# Side-chain changes in a nanobody against a putative Acinetobacter phage DNA packaging protein

The largely helical site on this putative phage DNA packaging protein from Acinetobacter posed a mixed chemical problem: leucine, isoleucine and proline lay beside histidine, glutamine and glutamate. A binder had to cover nonpolar surface while compensating polar groups for the water it displaced.

Target sequence: MSIVDLHEVKRHLHYADDSNDASLKSFIVAANAIIKNYITDNFGSEYPSAIKQAALLLIEYWEQHRKDGGEVSVNGNYLPIPVLSLLNLYRKPTV

Starting nanobody (VHH) sequence: QWQLVESGGGLVQAGGSLRLSCTASGFPVSTSVNGWYRQTAGNEREWVAFISPLGSLYYADSVKGRFTISRDNAKNTVYLQMNSLKPEDTAVYYCATYRYSLPNSMSWGQGTPVTVSS

Predicted complex (target, then binder):
Amino acid sequence: MSIVDLHEVKRHLHYADDSNDASLKSFIVAANAIIKNYITDNFGSEYPSAIKQAALLLIEYWEQHRKDGGEVSVNGNYLPIPVLSLLNLYRKPTV
Amino acid sequence: QWQLVESGGGLVQAGGSLRLSCTASGFPVSTSVNGWYRQTAGNEREWVAFISPLGSLYYADSVKGRFTISRDNAKNTVYLQMNSLKPEDTAVYYCATYRYSLPNSMSWGQGTPVTVSS
């Protein structure tokens, strides 16, 4: 269902406890929705490595801004360029 | 101001190895997503590998297992070790940096050509 789960995200961020779980769960839901809306290819039970890596990088980006004391917008109108580089392999513009 | 300077490209036979270097000045590589793209004539730049500020490693499927990205924060340098090179790896390789504090821009080097002969 989700592109990545909480355990994968915590491992990626090197988080050992659950003090950030609520914000990470929110980021996971947002990343899942934004990435699925951006890509045009469909996948069954498993996402390609690049899609999973894009989700992790996007969540890392949002978490870094949150920890720097800033507000984090997760509305999907702006994706970091490295995230787009991974996702564009699975986005075909159609006429 | 800030710069990215690539080096290490050249001509190599298939099966060989090269190590590309990208040295940054003006900002620390440790606070950015650093990576490599490549471009062949008539095509758009293709992503190859990234290393994140946390040190997470990301690879395109076409190079996974053959290429290794790494970073030396003391030298402010990012490396791409390219092993088991194939003729289809022939391209101009560009170092790229994405600073989280500047979300609308990617910084690019001038590129270093790599030619893999069969």

Residues were numbered sequentially along each chain, without an antibody numbering scheme. Every change was made in the binder, and each variant was compared with the parent sequence, the best design up to that point. All structures and binding outcomes were predictions, with no affinity measurements behind them.

## 1. S52Y + L54F + L57N

In CDR2, S52 hydrogen-bonded to target E60, L54 lay against target L13 and E60, and binder L57 grazed target Q53. The variant was computed to be strongly unfavorable. No reliable binding mode emerged, possibly because tyrosine could not fit where the small serine had met the carboxylate.

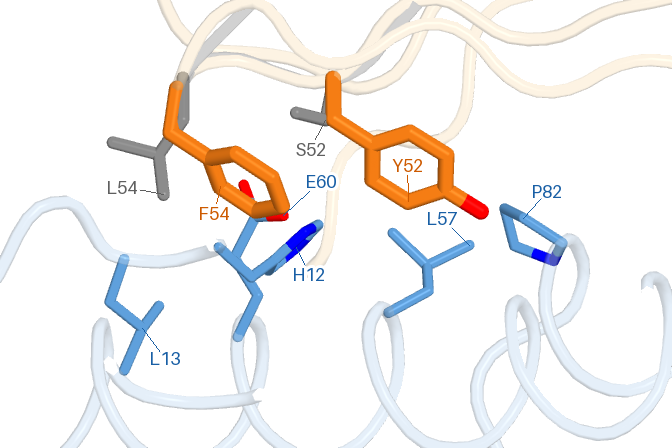
S52Y and L54F are overlaid on the parent pose near target L13 and E60, with old side chains gray, new ones orange and target residues blue. Throughout, dashed lines are the polar contacts of just the one model drawn; the description keeps to bonds found in a majority of the models.

## 2. P53R + Y58N + P103W

Y58 in CDR2 hydrogen-bonded to target H12 and covered target H12, Q53 and L57, while the prolines only brushed target E60 and Y61, respectively. These changes were computed to be highly unfavorable. The binder's placement became uncertain, plausibly because asparagine could not replace the broad aromatic surface.

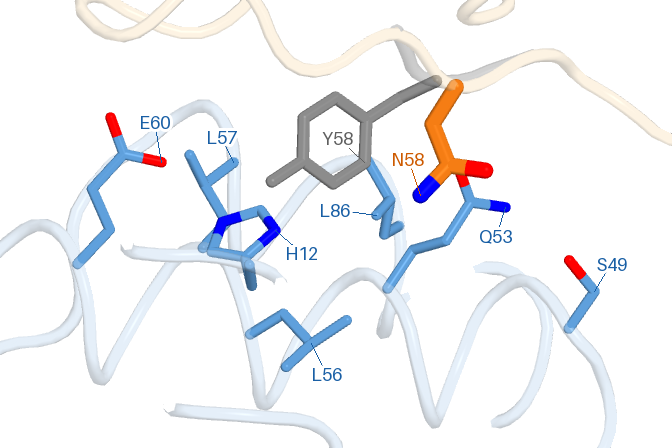
Y58N is overlaid on the parent pose beside target H12, Q53 and L57.

## 3. F50Y + S52H + S105M

F50 in CDR2 rested on target P82, S85 and L86, S52 bonded to target E60, and S105 in CDR3 skimmed target I81. The computed result was strongly unfavorable. No dependable complex was obtained, and crowding at position 52 was one possible cause.

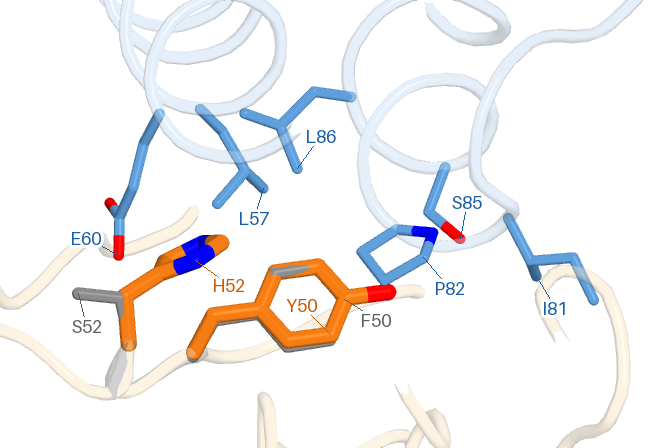
F50Y and S52H are overlaid on the parent pose near target E60, P82 and L86.

## 4. V33I + Y98N + N104T

V33 in CDR1 touched target P82. In CDR3, Y98 contacted target Y61, P80, I81 and P82, and N104 grazed target Y78 and I81. The combination was computed to be about neutral and was not retained.

N98 kept only target P82, but I33 added target L57 and T104 settled against target Y78. Binder Y100 and P103 also gained backbone hydrogen bonds to the target. These gains may have offset the missing ring.

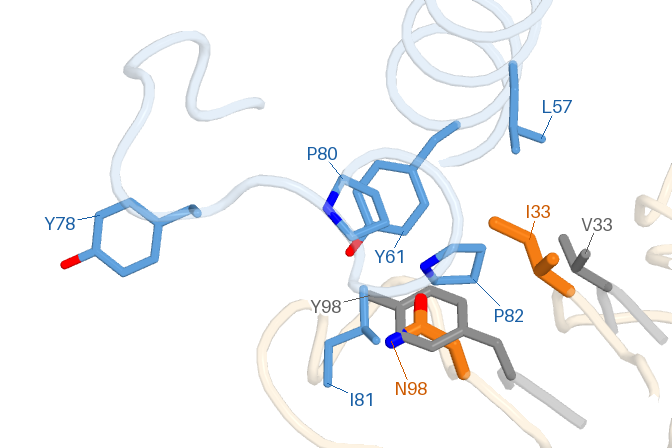
Y98N and V33I are shown with target L57, Y61 and P82.

## 5. Y100N + P103Y + N104W

In CDR3, Y100 lay against target Y61, Q64 and H65, whereas P103 scarcely reached target Y61 and N104 skirted target Y78 and I81. Replacing them was computed to be markedly unfavorable. The interface could not be modelled reliably, perhaps owing to the lost ring or the added bulk.

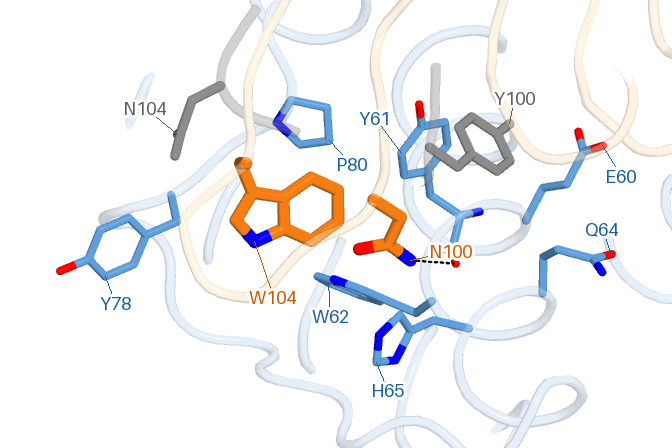
N104W and Y100N appear with target Y61, H65 and Y78.

## 6. S56T + M106Y

S56 in CDR2 hydrogen-bonded to target H12, and M106 in CDR3 covered target I81 and P82. This pair was computed to be unfavorable. Its binding geometry was uncertain, although a rigid tyrosine may have suited that nonpolar patch less well than flexible methionine.

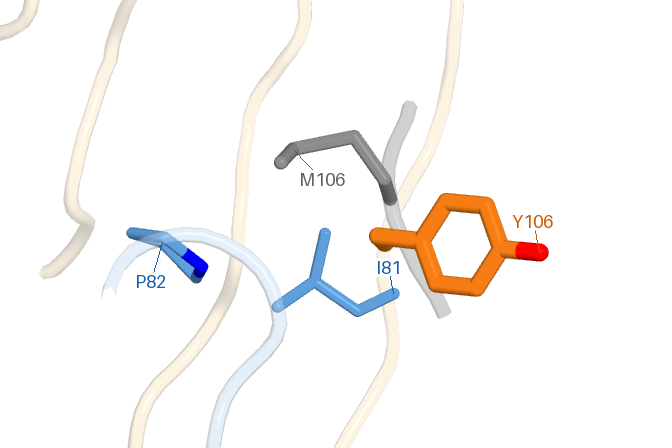
M106Y is shown beside target I81 and P82.

## 7. F50Y + Y98W + Y100R

F50 contacted target P82, S85 and L86; Y98 spanned target Y61 and P80 through P82; and Y100 met target Y61, Q64 and H65. The variant was computed to be favorable and became the parent sequence.

Y50 hydrogen-bonded to the backbone of target P82 and reached target L57, while W98 presented a larger ring to the same partners. R100 stayed against target Y61 and H65 and formed a salt bridge with target D68. Although L54 lost target L13, adding polar bonds to largely preserved packing probably helped. No single change could be credited.

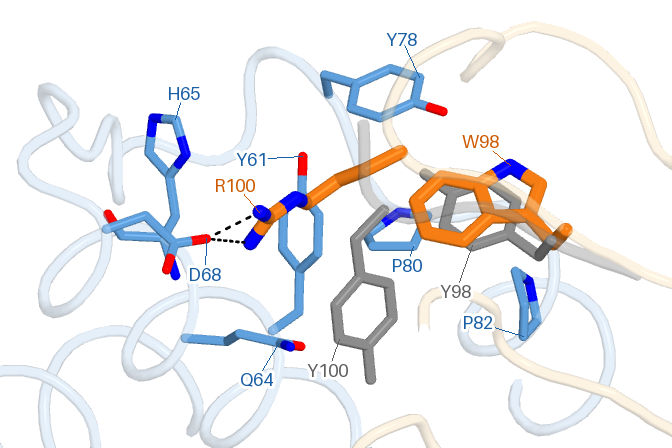
Y98W and Y100R appear with target Y61, H65, D68 and P82.

## 8. P53G + P103G

P53 now rested on target Q64, and P103 brushed target I81. The double change was computed to be unfavorable. Both glycines made only marginal contact, Y50 lost its hydrogen bond, and W98 lost target I81, although N104 gained contacts around target Y78. The prolines may have held the loops in shape.

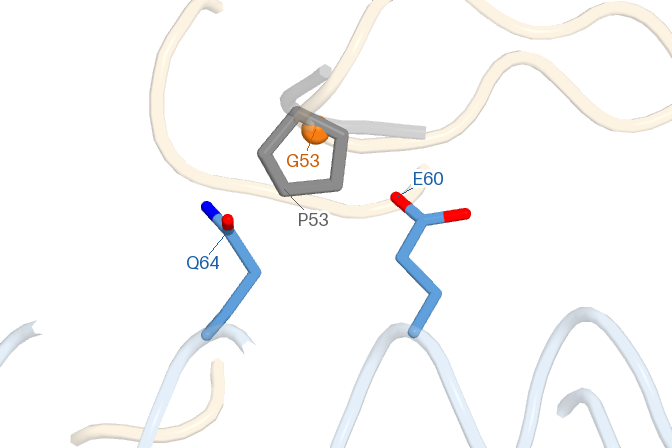
P53G is shown near target E60 and Q64.

## 9. S56Y + S105E

S56 hydrogen-bonded to target H12 and E60, and S105 lay at the edge of target I81. The computed effect was unfavorable. Y56 leaned on target H12 and bonded to its backbone, while E105 found no lasting partner. Binder Y37 and Y50 lost their hydrogen bonds to target S85 and P82, which may have outweighed new packing elsewhere.

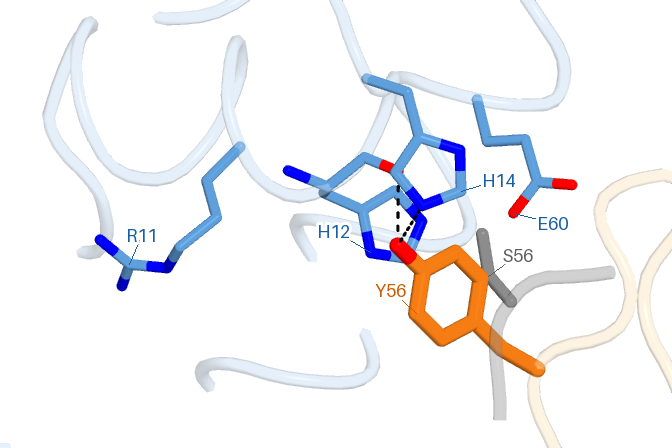
S56Y appears with target R11, H12, H14 and E60.

## 10. L57W + Y58N + S105G

Y58 bonded to target H12 and E60 and also covered target Q53 and L57. Binder L57 and S105 grazed target Q53 and I81, respectively. Together the changes were computed to be strongly unfavorable. As in variant 2, Y58N accompanied an unresolved interface, suggesting that the tyrosine was an anchor.

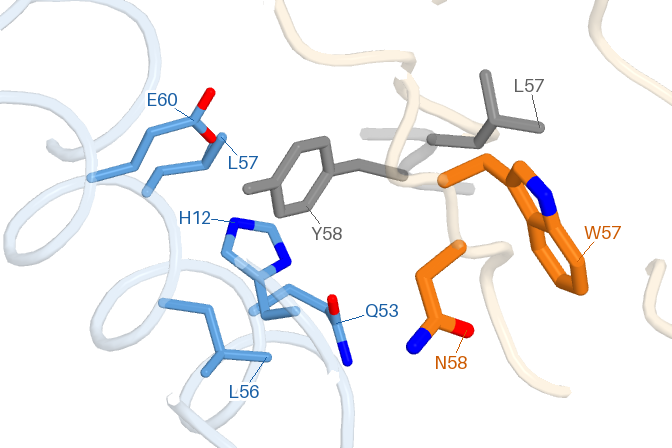
Y58N and L57W are shown with target H12, Q53 and E60.

## 11. L54R + P103V

L54 lay against target E60 and bonded to it through its own backbone, while P103 skimmed target I81. This variant was computed to be unfavorable. R54 gained a hydrogen bond to the backbone of target L13 but approached the positive target K67, and V103 remained peripheral. Charge repulsion or loss of the proline's rigidity could have been responsible.

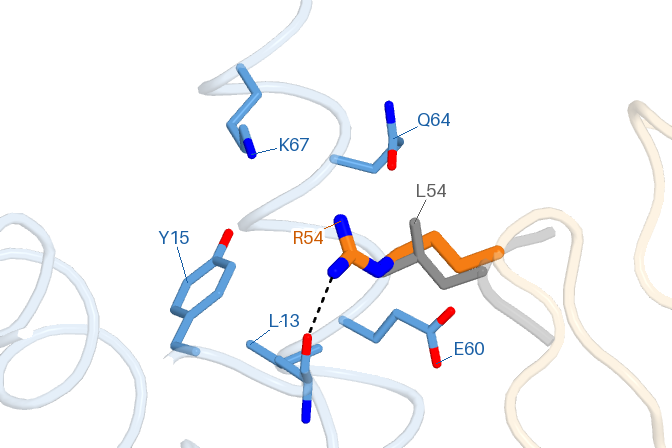
L54R appears beside target L13, E60 and K67.

## 12. Y50P + S52I + Y59L

Y50 contacted target L57, P82 and L86, S52 bonded to target E60, and the backbone of Y59 in CDR2 bonded to target Q53. A strongly unfavorable outcome was computed. No convincing complex remained, plausibly because the changes removed a central ring and hydrogen-bonding hydroxyls together.

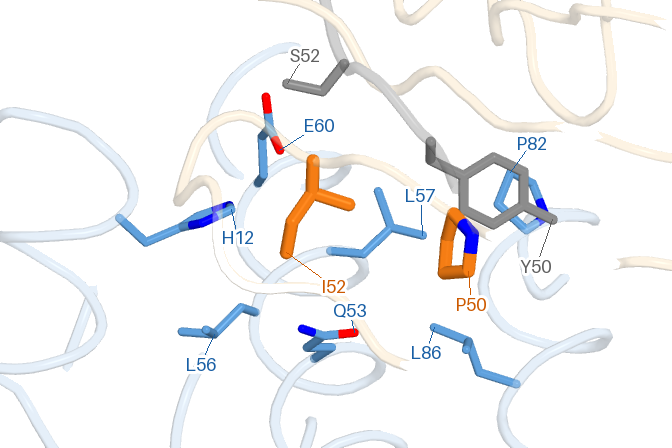
Y50P and S52I are shown with target L57, E60 and P82.

## 13. S56D + Y59K + R100K

S56 bonded to target H12 and E60, and the Y59 backbone to target Q53. R100 touched target Y61 and H65 and paired with target D68. The set was computed to be highly unfavorable. The binder could not be placed with confidence, and repulsion between D56 and target E60 may have contributed.

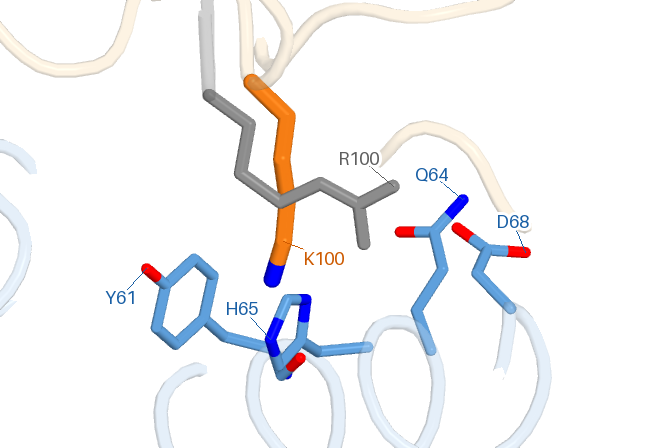
R100K is overlaid on the parent pose near target Y61, H65 and D68.

## 14. L54R + L102R

L54 contacted target E60, whereas L102 in CDR3 had no persistent partner. Computed to be favorable, both changes entered the parent sequence.

R54 lay along target L13 and E60 and bonded to the backbone of the former, this time without closely approaching target K67. That difference, or the retained P103, might have explained the contrast with variant 11. R102 made no lasting target contact, so any contribution from it went unexplained.

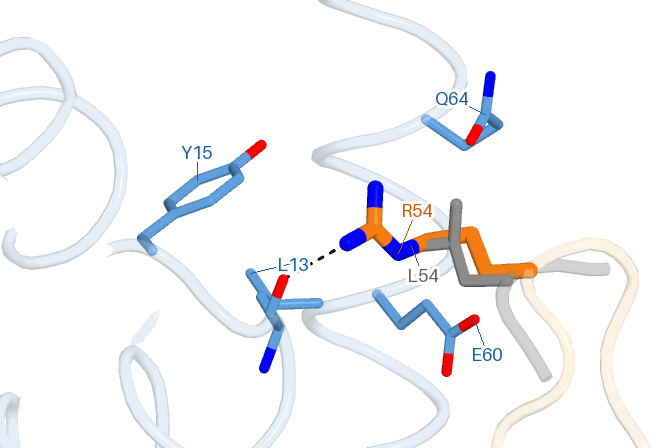
L54R is shown with target L13, Y15, E60 and Q64.

## 15. Y50E + P103F + S105V

Y50 covered target L57, P82 and L86 and bonded to the backbone of that proline, while P103 and S105 brushed target I81. The changes were computed to be strongly unfavorable. No trustworthy pose emerged, consistent with the cost of burying a carboxylate against nonpolar side chains.

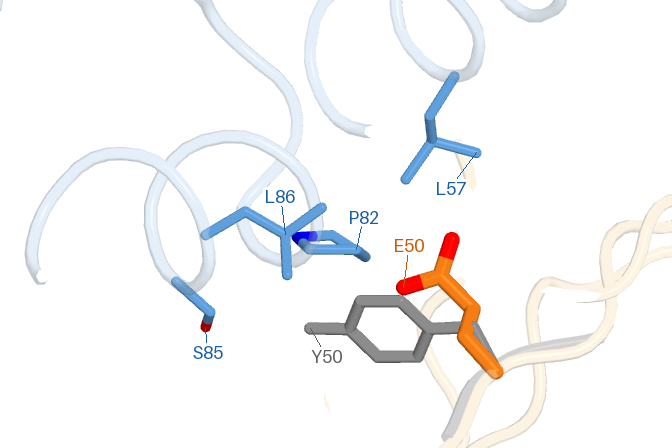
Y50E is overlaid on the parent pose beside target L57, P82 and L86.

## 16. V33I + S56Y + S105E

V33 touched target P82, S56 bonded to target E60, and S105 grazed target I81. The variant was computed to be favorable, and all three changes were retained.

Y56 spread over target H12, L13 and E60 and took over the bond to the target L13 backbone from R54, which moved to target Q64. I33 and E105 kept their predecessors' contacts. Because S56Y + S105E had been unfavorable in variant 9, the benefit presumably depended on I33, the newly acquired arginines, or both.

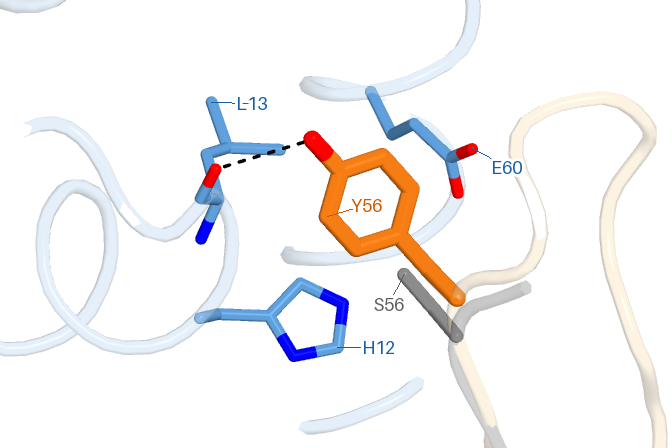
S56Y appears with target H12, L13 and E60.

## What the predictions favored

Variant 16 was the best design and was computed to be far more favorable than the start. It carried V33I + F50Y + L54R + S56Y + Y98W + Y100R + L102R + S105E.

Final sequence: QWQLVESGGGLVQAGGSLRLSCTASGFPVSTSINGWYRQTAGNEREWVAYISPRGYLYYADSVKGRFTISRDNAKNTVYLQMNSLKPEDTAVYYCATWRRSRPNEMSWGQGTPVTVSS

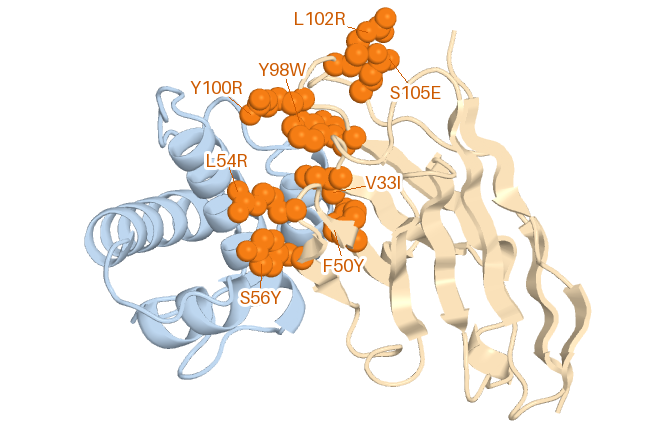
The final complex shows the target in pale blue and the binder in pale orange, with side chains that differ from the start as orange spheres.

The predictions favored covering target L57, P80, I81, P82 and L86 with nonpolar or aromatic side chains, supplied by binder I33, W47, Y50, W98 and M106. Around target H12 and E60, they favored a small hydroxyl at binder position 52 and tyrosine at 58, with Y56 and R54 succeeding only in some combinations. Arginine at 100 suited target Y61 and H65, ending with a hydrogen bond to that histidine in place of its earlier salt bridge.

The predictions argued against bulk at binder position 52, asparagine at 58, proline at 50, acidic residues at 50 or 56, and replacement of P53 or P103. Since changes always came in groups, each preference remained an inference. Overall, the favored binder combined broad packing with hydrogen bonds to the target's polar side chains and exposed backbone.